A reactive cysteine marks this site on methylated-DNA--[protein]-cysteine S-methyltransferase from Betaproteobacteria, an enzyme that repairs DNA by moving a methyl group from a damaged base onto that cysteine.

The target sequence: MFNAVIEAPFGKVGIRTGDGAVREIVYLPESTRAFAPDCPLAERAVAQITRYFASAQVDFDLPLAPLGTAFQRRVWDGICAIGAGEVLTYGTLAKRIGSISARAVGQACGSNPFPIVIPCHRVVSASGIGGFAHHGGDGFFRDVKRWLLTHEGVSIR

The starting design, a 75-residue minibinder: GFEAELRREIRRLRRQIRRSIRRAAAAGDAGVRASYERLLRGFEAALRRARTADEMFLVLIRFMQEFQFLSDAFN

This is the structural model for those sequences.
Amino acid sequence: MFNAVIEAPFGKVGIRTGDGAVREIVYLPESTRAFAPDCPLAERAVAQITRYFASAQVDFDLPLAPLGTAFQRRVWDGICAIGAGEVLTYGTLAKRIGSISARAVGQACGSNPFPIVIPCHRVVSASGIGGFAHHGGDGFFRDVKRWLLTHEGVSIR
Amino acid sequence: GFEAELRREIRRLRRQIRRSIRRAAAAGDAGVRASYERLLRGFEAALRRARTADEMFLVLIRFMQEFQFLSDAFN
């Protein structure tokens, strides 16, 4: 299924490649078995993501599969303009991409197949908190988001 | 084991989404309700397409992430 599963500070990250492109990046629980990349593109993705774990201020240069609707890709392009150490609210991102719907933007953020590389963790709720309930898997993704933002120098309360 | 835990987590996410639908309906927020209904339909459709426990696990992980972002966007 994955072409690599690597250690991450928050657990694991899975990477799937195909047809000359990265097709999926997945946050995975710590219990997931890690294994080395099995192809050159997966090696390249692992190297870049590992550099990001060491330092937040890195550029990604990876071919991403052309997934998603035109609207989703517009949202994801807008997300890519948010630098490490910066955040936008869902509403502000909606304005920047010419959308009137923070809800639709939030759905598109959640459908991002390439987290970290397309930095959806940099989009936050207007309250500045988001959901902090720690339940099973949903607590994990908030913990990942908190780690990523803290790593980037963003203070989250 | 793994499959029993997986099925338990799928049921848990299904319940969470349904609860959010009910809350949105009670609040009279048709847009929020519709967004969660779409998420639930997508989750169920993806589970039906999954052929293995590993595929079901990836569906679960992806839809947990989508649920988190949707919930955050509505706050």

All structures and binding outcomes here are computer predictions, with nothing measured at the bench. The binder meets the target mainly through its third helix. Each mutant makes one or two swaps in the template, meaning the best binder so far, and is compared with it.

## Position 68

Problem: What does Q68F, on helix 3, do for the starting design?

Solution: Predicted binding is far stronger. Glutamine lies against target F141 and R142, and phenylalanine keeps both while reaching K145, probably because a broad ring suits an aromatic neighbour and the long carbon stems of basic residues. Binder Q65 and D72 gain hydrogen bonds, though D72 loses its salt bridge to target R142 and binder I61 eases off target F141. This mutant becomes the template.

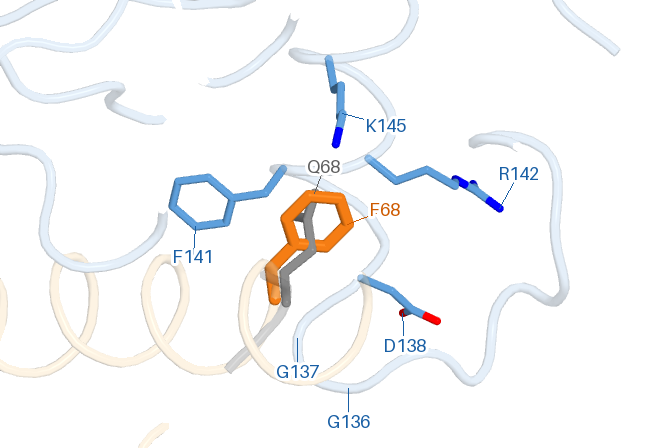
Q68F near target F141, R142 and K145, with the old side chain gray, the new one orange and target residues blue. Each close-up shows one of several predicted models, with close polar atoms joined by dashes; the text counts only contacts that most of the models share.

## Positions 16 and 74

Problem: How does the binder fare with Q16N/F74I?

Solution: The pair is predicted to improve binding. On helix 1, Q16 has no steady partner in the template, and asparagine only brushes the target's H135–G137 loop. On helix 3, isoleucine rests against target R103 as phenylalanine does, and binder L70 now joins it. Neither swap can be credited alone, and both are carried forward.

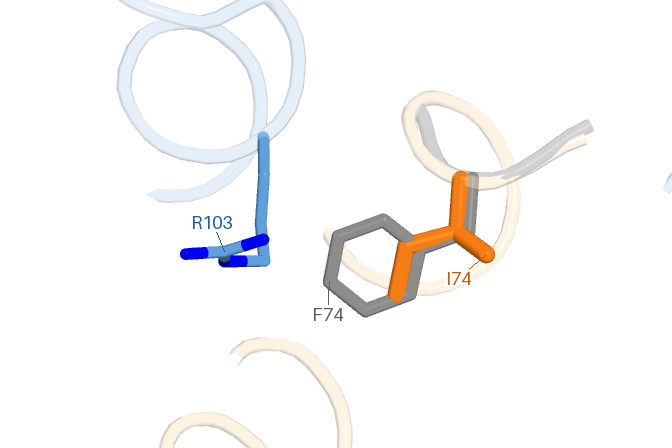
F74I beside target R103.

## Positions 70 and 73

Problem: What follows from L70D/A73F on helix 3?

Solution: The modelled interaction gets far weaker, and the binder can no longer be placed reliably. In the template, L70 lies against target R103 and Q107, and A73 against target Y90. Losing leucine's nonpolar surface or crowding the tyrosine could be responsible, but there are no dependable new contacts to check. The template stays.

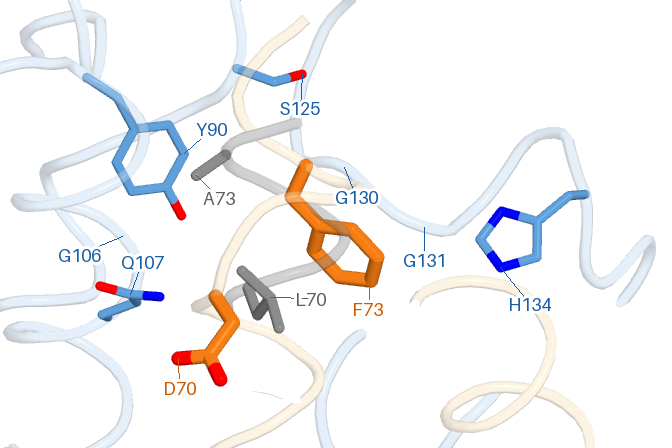
L70D/A73F with target Y90, G106 and Q107.

## Position 72

Problem: What happens when D72F trades an acid on helix 3 for a ring?

Solution: This is a much poorer predicted binder, with no trustworthy placement on the target. Aspartate hydrogen-bonds to target Y90 and forms a salt bridge with K145. Phenylalanine can do neither, which suggests that this spot calls for a polar, negatively charged group. D72 is kept.

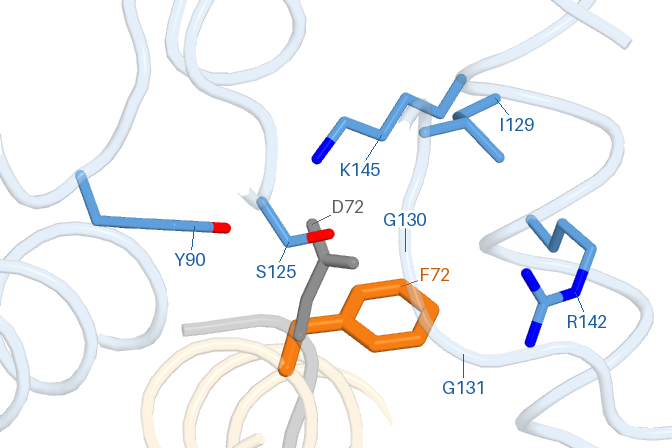
D72F among target Y90, R142 and K145.

## Positions 61 and 66

Problem: How does I61M/E66K change helix 3's fit?

Solution: Predicted binding is stronger. Isoleucine only grazes the target, whereas the longer, flexible methionine settles among its nonpolar L28, P29, F140 and F141. At binder position 66, glutamate's contact with target G110 gives way to a hydrogen bond from lysine to S111. Either swap may drive the gain, and both enter the template.

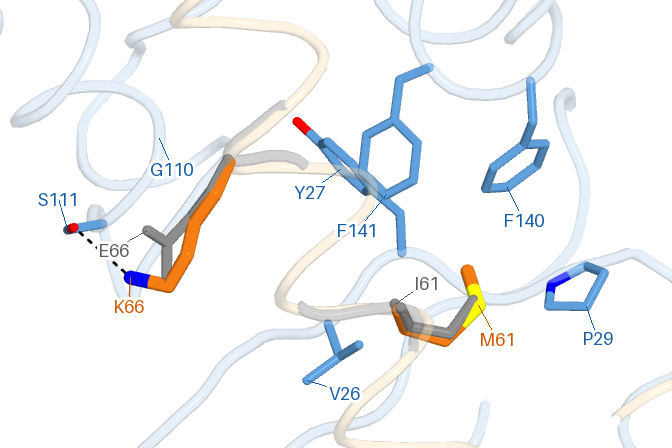
I61M/E66K with target P29, G110, S111, F140 and F141.

## Position 68 again

Problem: What is the effect of F68I, which exchanges the ring for a branched chain?

Solution: It is predicted to impair binding. Isoleucine holds on to target F141 but misses R142 and K145, and binder D72 loses its hydrogen bond to target Y90. Being nonpolar seems insufficient here without the ring's reach and flat face. The template keeps F68.

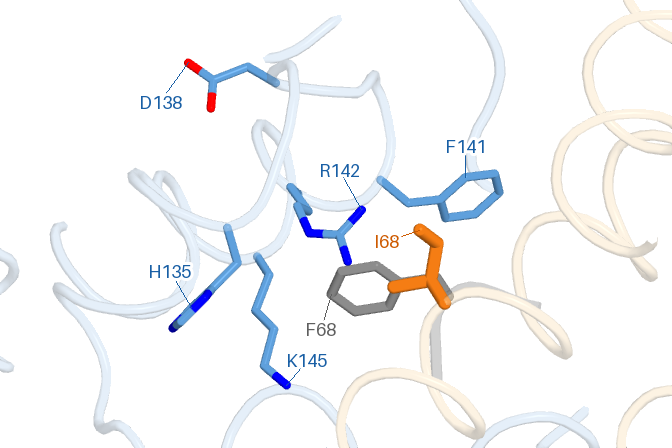
F68I beside target F141, R142 and K145.

## Positions 57 and 75

Problem: What comes of F57L/N75M, on helix 3 and at the binder's tail?

Solution: Predicted binding is about the same. The smaller leucine keeps phenylalanine's contact with target P29 but gives up L28. Asparagine skims target S125 and S127, while methionine leans on H134 and H135. A loss and a gain may cancel, or both may be minor. Neither swap is kept.

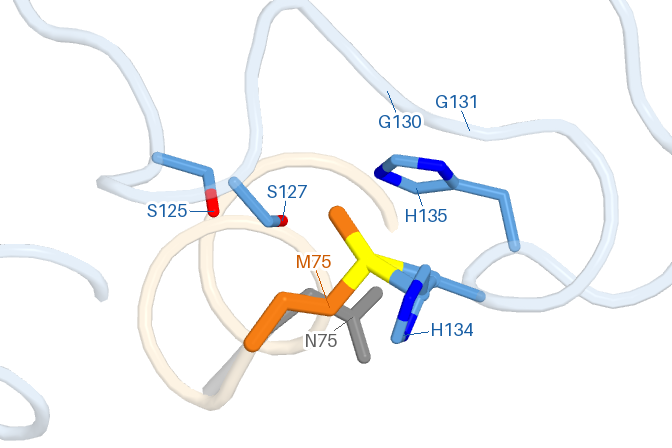
N75M near target S125, S127, H134 and H135.

## Positions 32 and 72

Problem: How does V32A/D72E compare with the template?

Solution: The modelled interaction holds steady. Glutamate preserves aspartate's hydrogen bond to target Y90 and salt bridge to K145, so the acid group appears to matter more than the chain's length. On helix 2, alanine is as marginal to target R103 as valine. The template is unchanged.

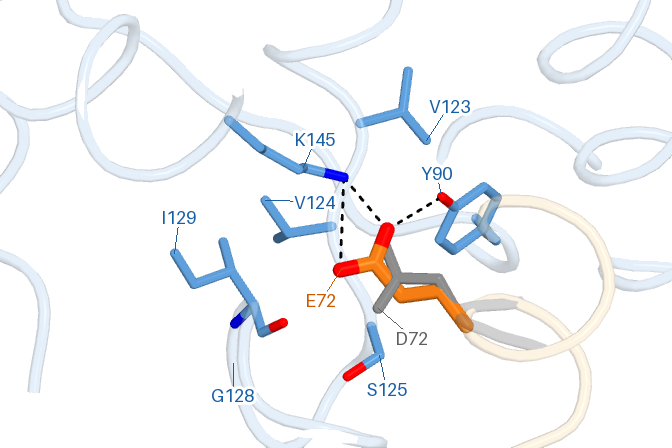
D72E with target Y90, S125 and K145.

## Positions 65 and 73

Problem: What does Q65H/A73F do on helix 3?

Solution: Predicted binding is weaker. Glutamine hydrogen-bonds to the target backbone at G110 and N112, and histidine keeps only the G110 bond while adding contact with Y27. Phenylalanine extends beyond alanine's partner, target Y90, to A102 and R103, but binder L70 and I74 lose touch with that arginine. Either swap could be costly, and both are dropped. Since A73F allows a defined complex here, L70D may be the larger problem in the earlier pair.

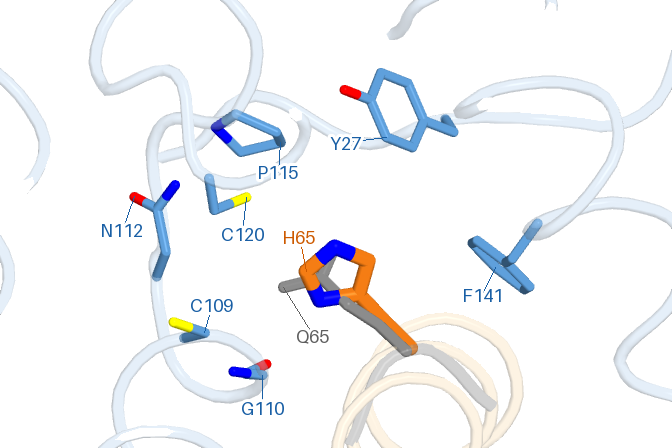
Q65H among target Y27, G110, N112 and F141.

## Positions 67 and 69

Problem: Where does F67S/F69Y, which adds hydroxyls to helix 3, leave the binder?

Solution: Predicted binding hardly moves. Tyrosine fills the same pocket as F69, formed by target Y90, C109, G110 and the reactive C120, and adds a hydrogen bond to the H121 backbone. Serine gives up only F67's faint contact with target H135. The extra bond brings no net gain in this pair, which is set aside.

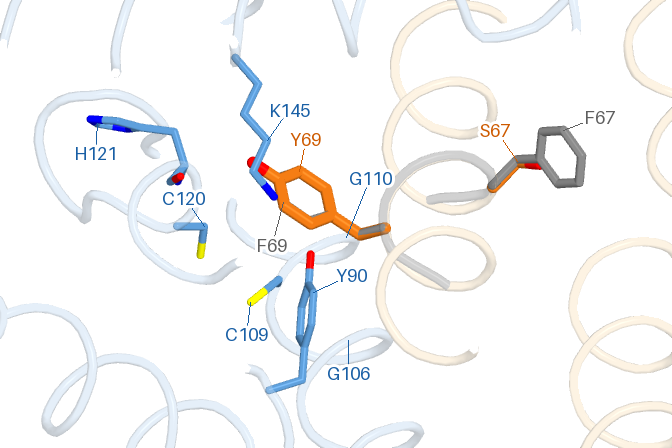
F67S/F69Y with target Y90, C109, C120 and H121.

## Positions 32 and 35

Problem: What results from V32D/S35Y on helix 2?

Solution: The mutant is a comparable predicted binder. Aspartate turns valine's glancing contact with target R103 into a salt bridge. Tyrosine replaces serine's hydrogen bond to that arginine with bonds to target S101 and the A104 backbone, and lies along R103 and Q107. Binder L70 loses those last two partners, so the new contacts may simply displace old ones. The template stands.

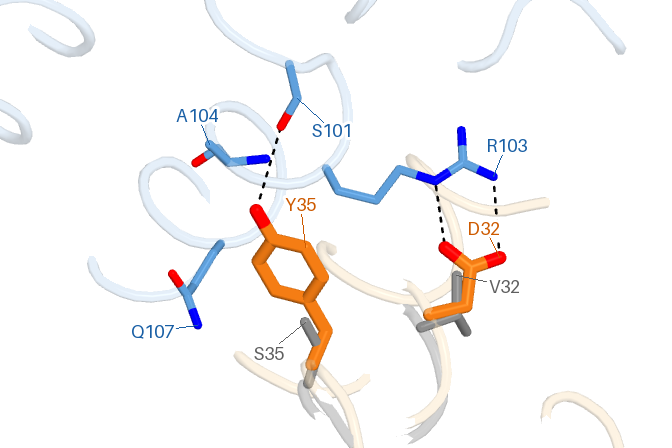
V32D/S35Y near target S101, R103, A104 and Q107.

## Positions 16 and 72

Problem: What difference does N16F/D72E make?

Solution: There is essentially none in predicted binding. Despite its size, phenylalanine stays at the fringe of target G136 and G137, like asparagine. Glutamate again retains the bonds to target Y90 and K145, supporting the idea that either acid serves. Neither swap is adopted.

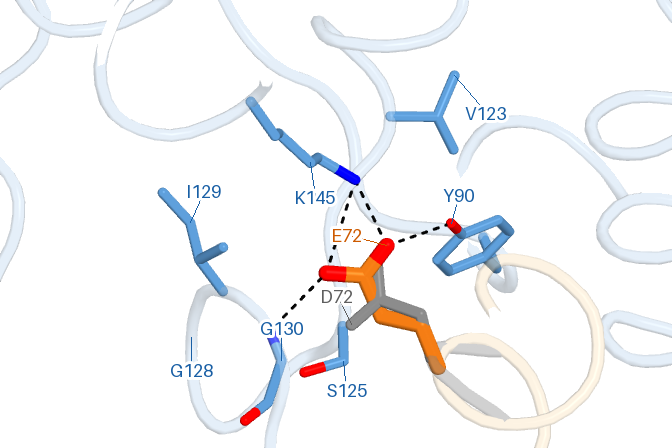
D72E beside target Y90, S125 and K145.

## Leucine at 69

Problem: How does F69L fare in the cysteine pocket?

Solution: The modelled interaction gets weaker. Leucine touches target C109 and G110 but loses the ring's contacts with Y90 and C120. Binder Q65 also loses its hydrogen bonds to the target backbone, hinting that a poorly filled pocket unsettles the neighbouring helical turn. F69 stays.

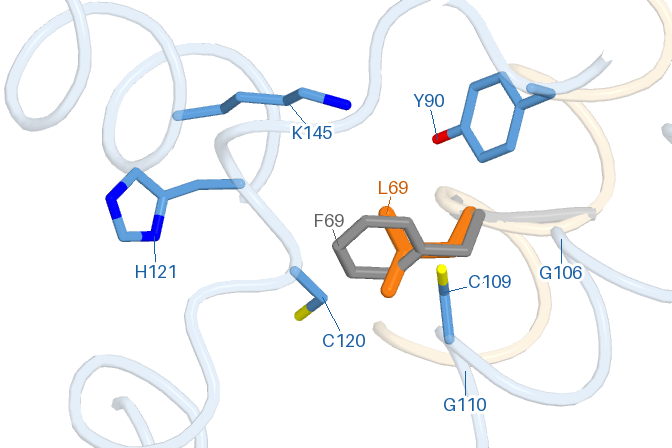
F69L among target Y90, C109, G110 and C120.

## Isoleucine at 69

Problem: And F69I, which branches closer to the backbone?

Solution: This too is a poorer predicted binder. Isoleucine keeps target Y90, C109 and G110 and adds G106, but falls short of C120. Binder Q65 again loses its backbone partners, so a branched chain apparently cannot reproduce the ring's fit. The swap is dropped.

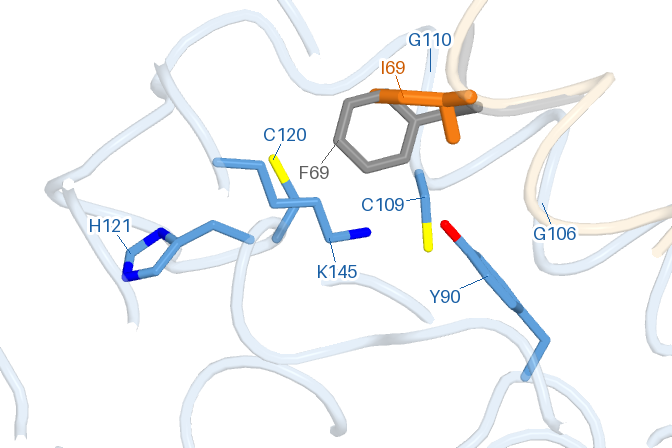
F69I with target Y90, G106, C109 and C120.

## Positions 70 and 75

Problem: What does L70I/N75K do near the binder's end?

Solution: Predicted binding stays level. Isoleucine keeps leucine's contact with target Q107 but not R103. Where asparagine only skirts the target, lysine rests on its S125 and H135, with a backbone hydrogen bond to S125. A chain end may be too mobile for such contacts to add much. The template remains.

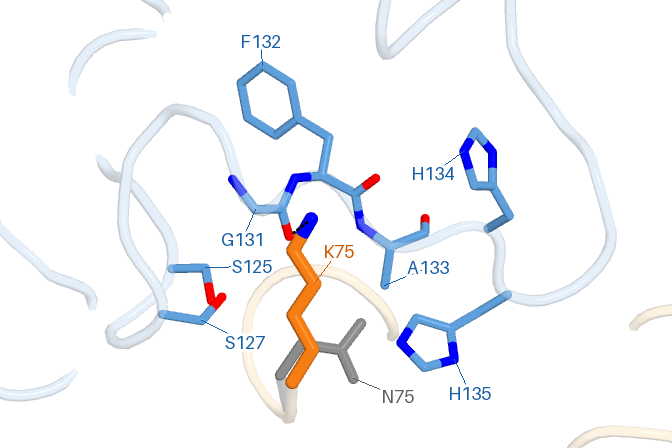
N75K near target S125, S127 and H135.

## Position 32

Problem: What happens when V32Y puts a ring on helix 2?

Solution: The modelled interaction is about as strong as before. Tyrosine lies against target R103, which valine scarcely reaches, but binder I74 loses its own contact there. One partner for the arginine seems to replace another, and V32 is kept.

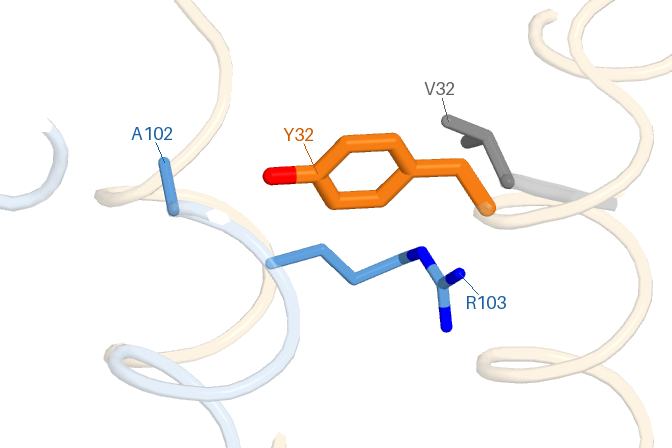
V32Y beside target A102 and R103.

## Lysine at 69

Problem: How does the cysteine pocket respond to F69K?

Solution: The swap is predicted to impair binding. Lysine reaches target C120 and hydrogen-bonds to its backbone, but loses the ring's contact with Y90 and brings a positive charge close to target K145. Repulsion and lost aromatic packing probably outweigh the new bond. The template retains F69.

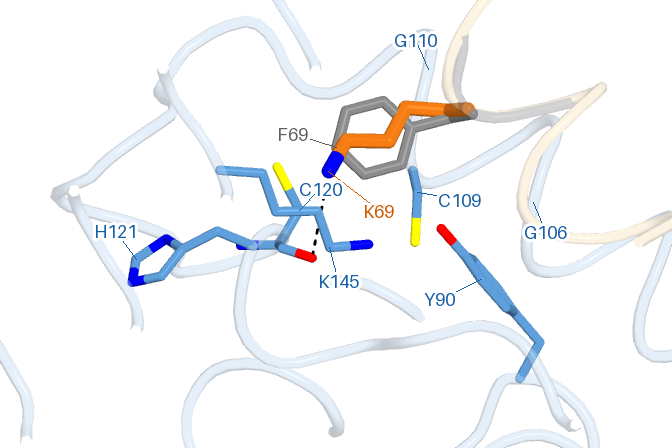
F69K with target Y90, C120 and K145.

## Positions 32 and 74

Problem: What is the outcome of V32P/I74V?

Solution: Predicted binding is little changed. Proline makes fuller contact with target R103 than V32 does, and valine at 74 touches that arginine just as isoleucine does. This edge of the site appears tolerant of shape. Neither swap is carried forward.

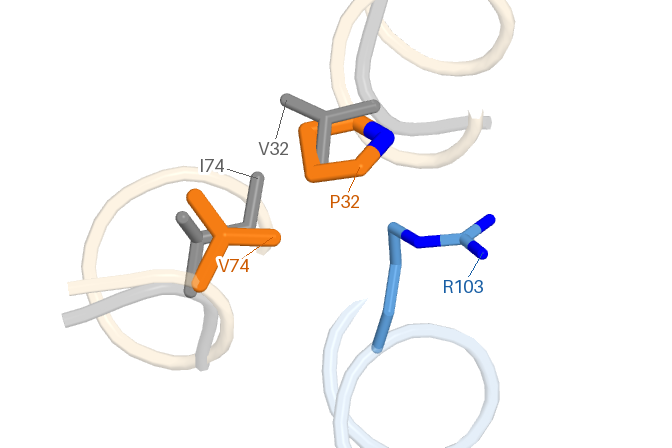
V32P/I74V around target R103.

## What the target wants

The best design is Q16N/I61M/E66K/Q68F/F74I, a far better predicted binder than the start, with a confidently modelled interface.

Its sequence: GFEAELRREIRRLRRNIRRSIRRAAAAGDAGVRASYERLLRGFEAALRRARTADEMFLVLMRFMQKFFFLSDAIN

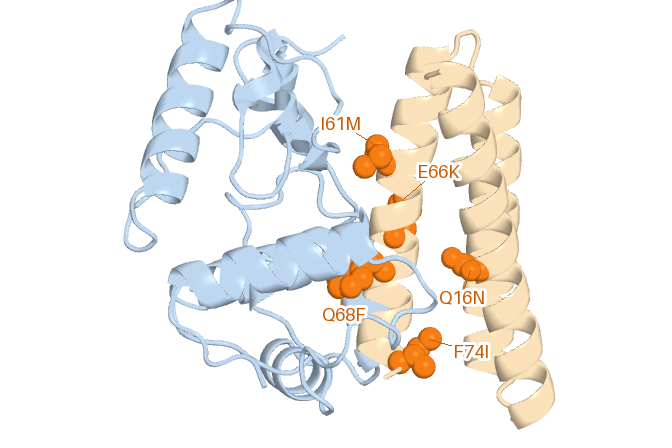
The whole final complex, with the target pale blue, the binder pale orange and side chains that differ from the start as orange spheres.

The predictions favor an interface carried by binder helix 3, with aromatic rings at 68 and 69. Phenylalanine at 68 spans target F141, R142 and K145, while phenylalanine or tyrosine at 69 fills the pocket between target Y90 and C120. Position 72 is best served by an acid, of either length, that bonds to target Y90 and K145.

With less certainty, because the evidence comes from paired swaps, the predictions favor methionine at 61 against the target's nonpolar patch, lysine at 66, glutamine at 65 for the target backbone, and aliphatic side chains at 70 and 74.

They disfavor isoleucine or glutamine at 68, branched or positively charged side chains at 69, phenylalanine at 72, and the pairs L70D/A73F and Q65H/A73F. Mutants that add contacts from helix 2 or the tail leave predicted binding about level, so a new contact is best judged together with whatever it displaces.